Biochemist: The target is a STAS domain-containing protein from Cerasicoccus: MSTEHFTVQDLENGRLILLQGQLHAAACGSMNDDLLAVCEETDGPVTFDLGGVSFVASSFLRTVLTVNRAKARDAGFAIINVQPEVKKVFKMAGLWDALGMSKTN

The starting nanobody, numbered sequentially, is: QVQLQESGGGLVQAGGSLRLSCAASGSSISDAITGWYRQAPGKQREFVAISFDGLELYAGSVKGRFTISRDNAKNTVYLQMNSLEPEDTAVYYCNVFLDLEAYWGQGTQVTVSA

In silico complex, binder last:
């Protein structure tokens, strides 16, 4: 599955979601339902690859927390390949530590 | 811009309870990511609890003992700390993340004696 903002890759166990571009509020609004649906239908762990993401707004952080709530208890959720400017946003919001992102970046 | 003032710290015996408050002014925190962090002497600041949009996360060491909450009418974040242990001794900091900016309080000392 591929959209303007993400591509889904099926793995042997779970899915890898490659996000791309500048994830402003409008981008999150256009992708959120599809992204959440993909995460919810996945039986295994979900990984977000942010290697193609150069910017995130606060609305993307809400999306991350929503997916974390849906997946972390059961199957697992991880974020990888975070670019330096995006890492600063996660750190400023306190999510870098709260989501254990140093373990996967 | 947001200004934060923590209160409620103090000296308490092990097994006791404290409630920390973090009063915010300048902007509403209803849309903010809010959290509590702590720093013990000689250690790095560590995550304690975070709250956003009805979602809560806790450090494993405090889960089941600490509860983050907020009162929108008072623009205030709380940390209820129960079953306190000497290892909880630290300066506790309130954090608010709003509009891609982070705001920190000056901290409140919590000391738990054996």
């Amino acid at each position: 599955m591929s959209t303007e903002h993400f591509t889904v890759q099926d793995l042997e166990n779970g899915r890898l979601i490659l996000l791309q571009g500048q994830l402003h509020a409008a981008a999150c609004g256009s992708m959120n339902d599809d992204l959440l649906a993909v995460c919810e239908e996945t039986d295994g762990p979900v990984t977000f690859d942010l290697g193609g993401v150069s910017f995130v707004a606060s609305s993307f952080l809400r999306t991350v927390l929503t997916v974390n709530r849906a997946k972390a208890r059961d199957a697992g959720f991880a974020i990888i390949n975070v670019q330096p400017e995006v890492k600063k946003v996660f750190k400023m919001a306190g999510l870098w530590d709260a989501l254990g992102m140093s373990k996967t970046n | 811009q947001v200004q934060l003032q923590e209160s409620g710290g103090g000296l308490v015996q092990a097994g006791g309870s404290l409630r920390l408050s973090c009063a915010a002014s300048g902007s509403s925190i209803s849309d903010a990511i809010t959290g509590w962090y702590r720093q013990a002497p000689g250690k790095q600041r560590e995550f304690v609890a975070i709250s956003f949009d009805g979602l809560e996360l806790y450090a494993g060491s405090v889960k089941g003992r600490f509860t983050i909450s907020r009162d929108n009418a008072k623009n205030t974040v709380y940390l209820q700390m129960n079953s306190l242990e000497p290892e909880d001794t630290a300066v506790y900091y309130c954090n608010v993340f709003l509009d891609l900016e982070a705001y920190w309080g000056q901290g409140t000392q919590v000391t738990v004696s054996a």

Structural biologist: All structures and binding outcomes here are computed predictions, with no experimental measurements behind them.

Biochemist: The first trial is D53N. Binder D53, in CDR2, forms a salt bridge with target R62. What is the expected outcome?

Structural biologist: Probably greatly diminished binding. No reliable binding arrangement emerges. Asparagine is similar in size but neutral, which suggests that the charge matters.

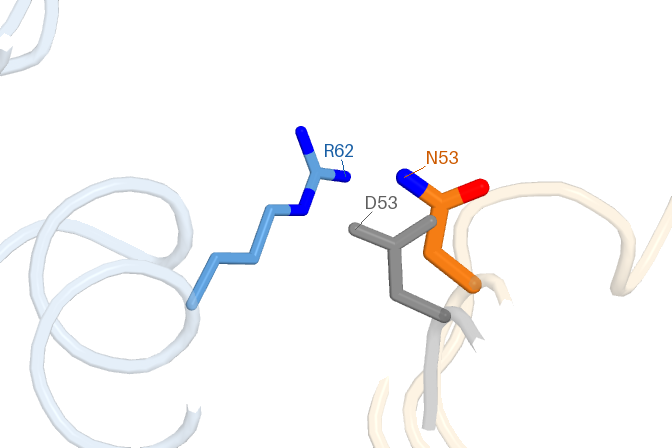
D53N beside target R62, with the old side chain gray, the new one orange and target residues blue. The close-ups each come from a single predicted structure, whose polar contacts are dashed; the text follows the consensus of the predictions, so the two can differ.

Biochemist: Is the binder improved by D53E, at that same salt bridge?

Structural biologist: It appears not; predicted binding worsens. Glutamate still pairs with target R62 and also packs against it, but its extra methylene may suit the spacing less well.

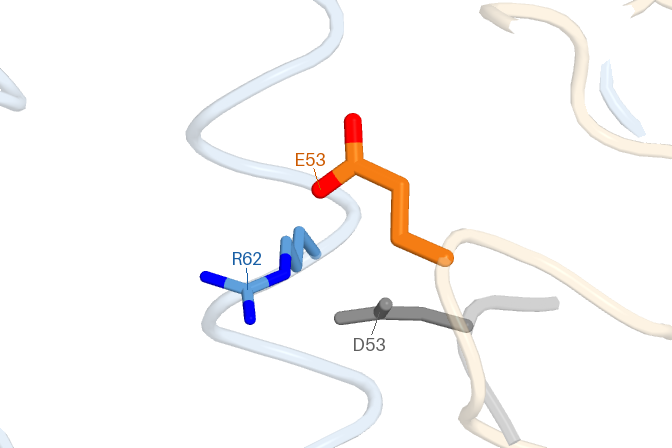
D53E beside target R62.

Biochemist: In CDR2, I50 touches target G94, and F52 lies against target R62 and L65. Is I50L/F52M likely to strengthen binding?

Structural biologist: Yes, likely, and this becomes the baseline. L50 reaches target L65, L95 and A98, while M52 keeps the phenylalanine's partners. Broader hydrophobic packing may explain the gain, though neither mutation can be credited alone.

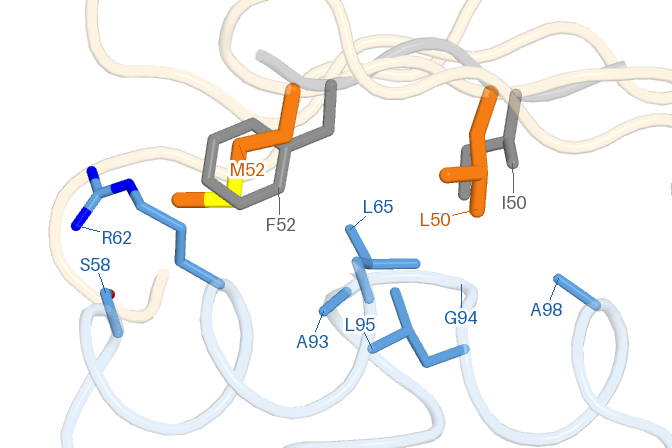
I50L/F52M with target R62, L65, G94, L95 and A98.

Biochemist: Alongside those L50 contacts, binder L55 meets target L65, T66 and R69. If L50A/L55E were made, would binding suffer?

Structural biologist: Yes, predicted binding would suffer badly. The nanobody cannot be placed with confidence. Shortening one leucine and swapping the other for a charged residue probably strips nonpolar cover from target L65.

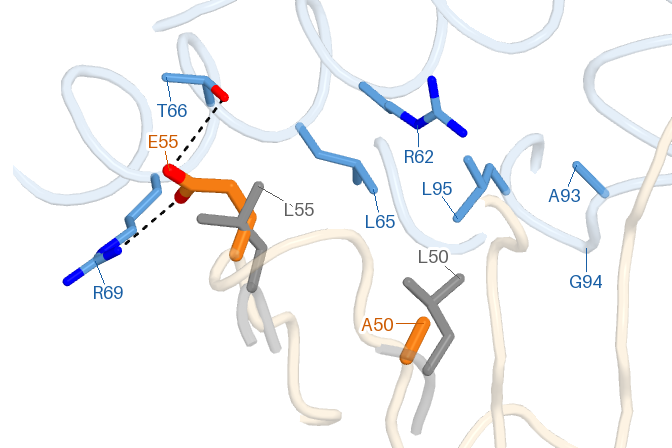
L50A/L55E with target L65, T66, R69 and L95.

Biochemist: I33 in CDR1 rests on target L61, and N95 in CDR3 grazes target M92 and A93. With I33F/N95G, does the binder hold on any differently?

Structural biologist: Yes, it is predicted to lose much of its hold, leaving no trustworthy contacts to inspect. The ring may crowd the interface, or glycine may loosen CDR3.

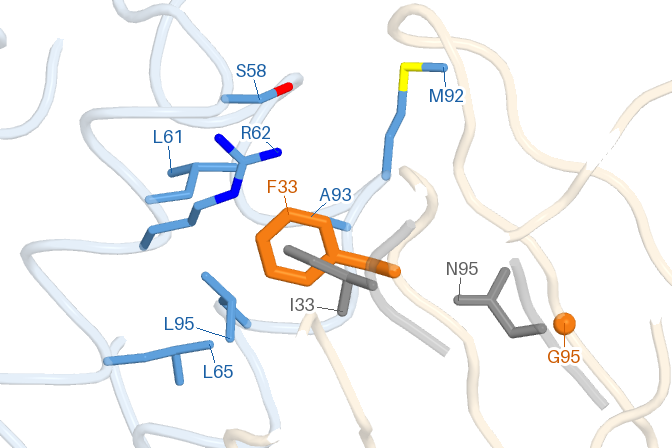
I33F/N95G with target L61, M92 and A93.

Biochemist: F97 in CDR3 packs against target L61, M92 and A93. Would you expect F97I to help engagement?

Structural biologist: No, it should hinder it severely. No convincing complex is predicted. Isoleucine is hydrophobic too, so the ring's reach or flat shape probably matters.

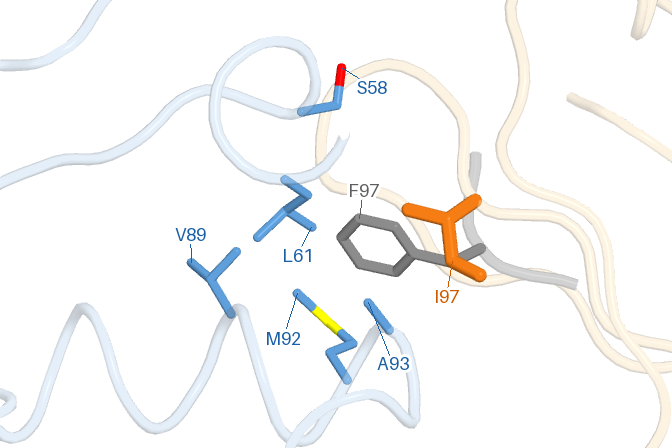
F97I with target L61, M92 and A93.

Biochemist: Binder I33 touches target L61, and binder L57 touches target A98 and L99. What is the expected outcome of I33P/L57G?

Structural biologist: Probably much weaker binding, with the bound position left uncertain. Proline removes a backbone hydrogen bond donor and glycine removes a side chain, so either could disturb local structure and packing.

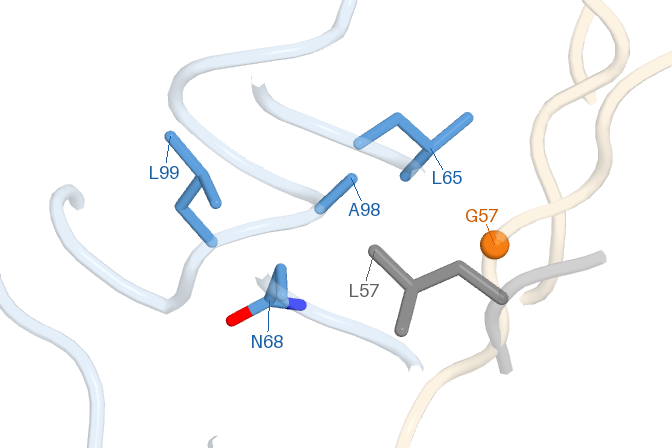
L57G with target L65, N68, A98 and L99.

Biochemist: Is the binder improved by F97W, which enlarges the ring lying against target L61, M92 and A93?

Structural biologist: It appears not; predicted binding worsens sharply, and no dependable pose emerges. Taken with F97I, this suggests a site that selects for phenylalanine's size and shape.

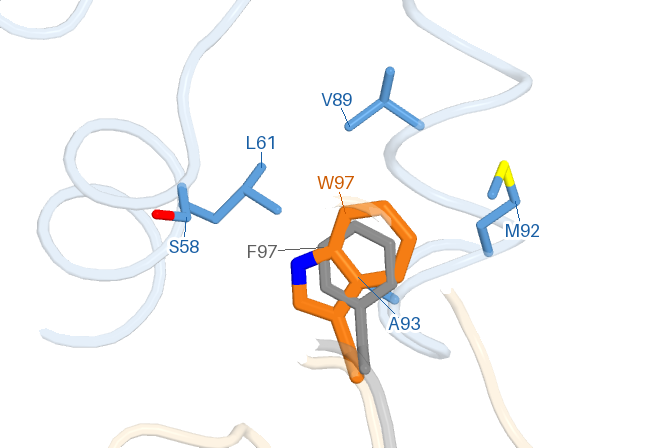
F97W with target L61, M92 and A93.

Biochemist: Binder M52 contacts target R62 and L65, while binder G54 just brushes target R69. Is M52E/G54D likely to strengthen binding?

Structural biologist: No, it is probably neutral, so the baseline stays. E52 packs against target R62 and forms a salt bridge with it. D54 makes a salt bridge and a backbone hydrogen bond to target R69. However, position 52 loses target L65, and L50 loses target A98. Lost packing and the cost of desolvating charges may cancel the new attractions.

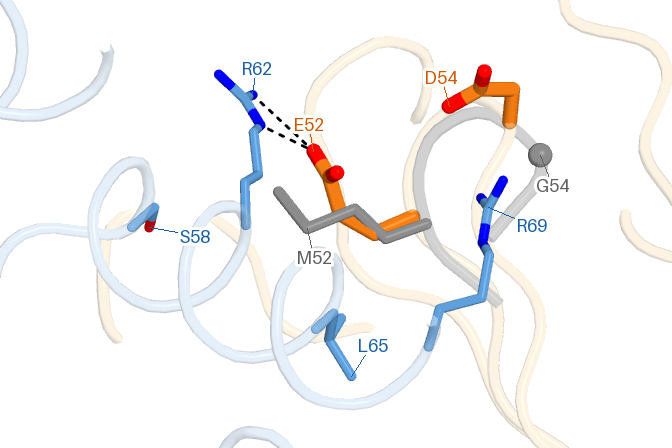
M52E/G54D with target R62, L65 and R69.

Biochemist: Binder I33 sits against target L61, and binder L50 against target L65, L95 and A98. Would binding suffer with I33W/L50H?

Structural biologist: Yes, heavily, according to the prediction, which settles on no clear arrangement. Tryptophan may be too bulky, or histidine too polar for this leucine-rich surface.

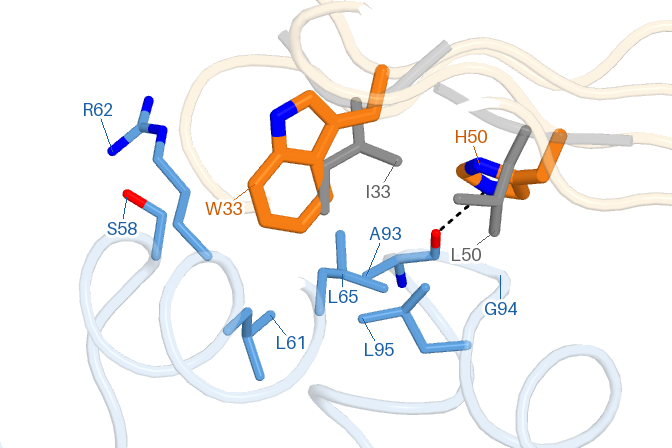
I33W/L50H with target L61, L65 and L95.

Biochemist: If we swap in M52W, where methionine lies along target R62 and L65, does the binder hold on any differently?

Structural biologist: Yes, its modelled hold weakens. Tryptophan touches the same two residues, so the contacts do not explain the loss. A rigid double ring may simply fit less comfortably.

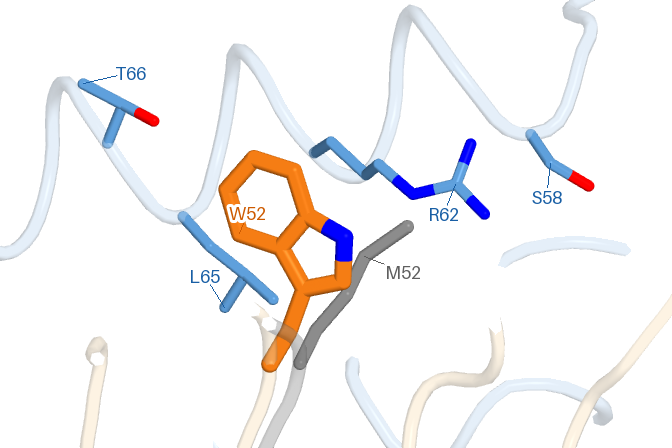
M52W with target R62 and L65.

Biochemist: L100 in CDR3 leans on target F55. Would you expect L100M to help engagement?

Structural biologist: Yes, it should help, and it joins the baseline. M100 keeps target F55 and adds target A57 and V89, although binder L50 loses target A98. The longer, unbranched side chain probably reaches further across this nonpolar patch.

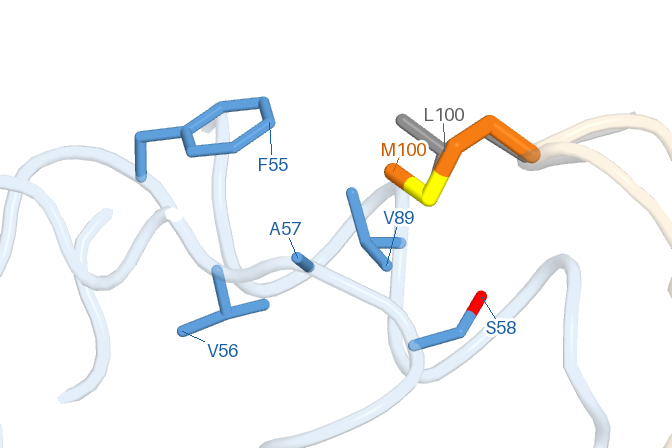
L100M with target F55, A57 and V89.

Biochemist: Binder L57 contacts target A98 and L99. What is the expected outcome of L57V?

Structural biologist: Probably improved binding, so it is carried forward too. V57 touches only target A98, which binder L50 also regains. Binder I33 loses a contact with target L95, and framework Y37 loses its hydrogen bond to the backbone of target G94. A smaller residue may let CDR2 settle better, but the contacts alone do not account for the gain.

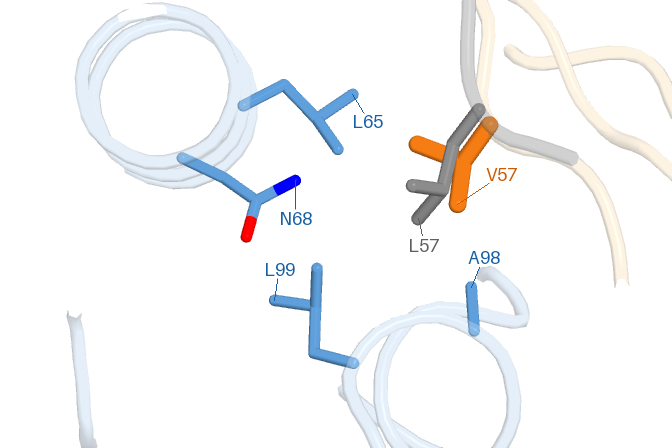
L57V with target A98 and L99.

Biochemist: Is this baseline improved by D53I, replacing the aspartate paired with target R62?

Structural biologist: It appears not; predicted binding is far worse. I53 makes a backbone hydrogen bond to target R62, and binder G54 gains one to target R69, but the salt bridge disappears and L50 loses target L65 and A98. As with D53N, the missing charge is the likely cause.

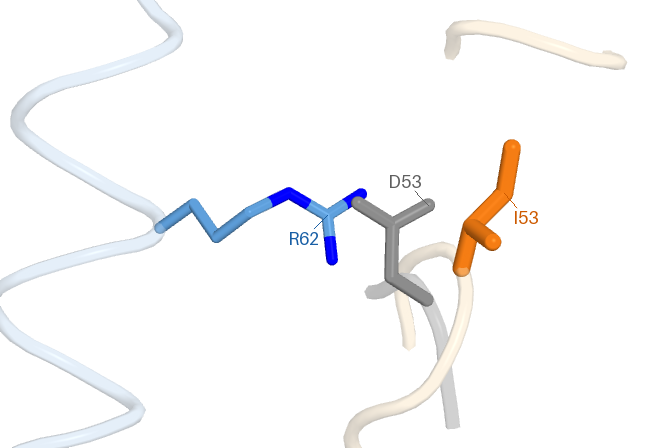
D53I beside target R62.

Biochemist: Binder N95 now only skims target M92, while F97 rests on target M92 and A93. Is N95Q/F97L likely to strengthen binding?

Structural biologist: No, it probably weakens it greatly. No well-defined complex emerges. Losing the phenyl ring could be enough, given the other F97 mutations, though glutamine may contribute.

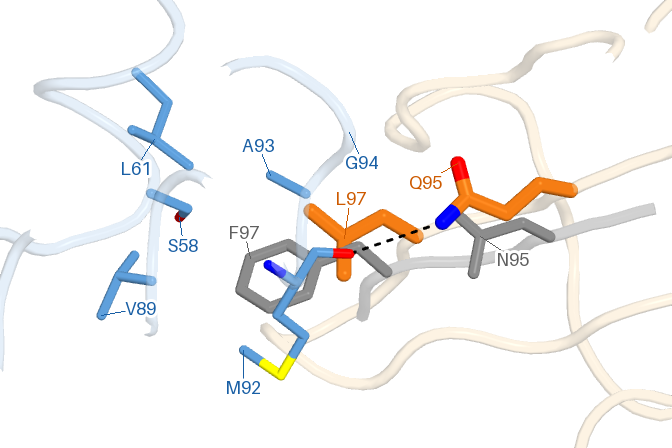
N95Q/F97L with target M92 and A93.

Biochemist: Binder I33 still touches target L61, and V57 touches target A98. If I33Q/V57P were made, would binding suffer?

Structural biologist: Yes, predicted binding would fall steeply, and the nanobody's placement is unreliable. Glutamine may be too polar beside a leucine, and proline may distort the backbone.

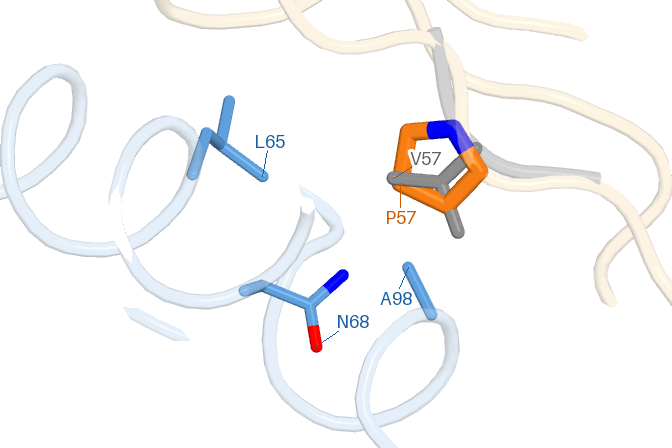
V57P, laid onto the earlier design's pose, with target L65, N68 and A98.

Biochemist: Which design comes out best overall?

Structural biologist: The one carrying I50L/F52M/L57V/L100M. It is predicted to bind far better than the start, with a confidently modelled interface: QVQLQESGGGLVQAGGSLRLSCAASGSSISDAITGWYRQAPGKQREFVALSMDGLEVYAGSVKGRFTISRDNAKNTVYLQMNSLEPEDTAVYYCNVFLDMEAYWGQGTQVTVSA

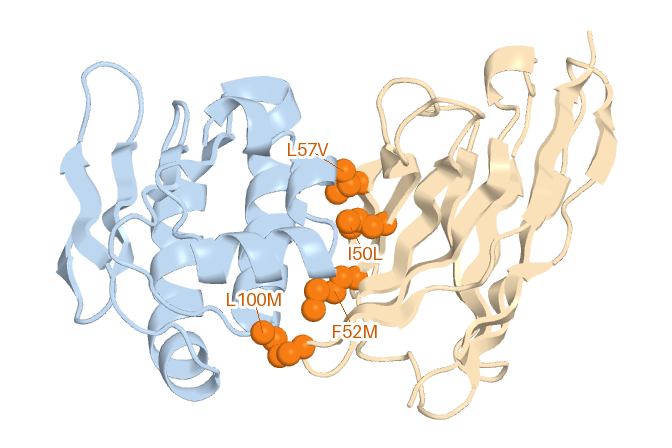
The final complex, with the target pale blue, the binder pale orange and side chains that differ from the start as orange spheres.

Biochemist: What does this target want from a binder?

Structural biologist: The predictions favor closely fitted hydrophobic side chains on its largely helical surface, plus a salt bridge to target R62. Aspartate at binder position 53 supplies that best: glutamate does worse, and both neutral replacements far worse.

In CDR2, they favor L50 with M52, the leucine against target L65, G94 and A98 and the methionine along target R62 and L65. Binder L55 covers target L65, T66 and R69, while a compact V57 and framework F47 meet target A98. In CDR3, they favor phenylalanine at 97 against target M92 and A93, and flexible methionine at 100 against target F55 and V89. I33, against target L61, also seems worth keeping, although it is only ever changed alongside another residue.

The predictions argue against neutralizing binder D53, replacing F97 or putting tryptophan at 52. Paired mutations that bring in proline or glycine, or put polar groups at 33, 50 or 55, also fare poorly, and extra salt bridges that come with lost packing offer no predicted gain.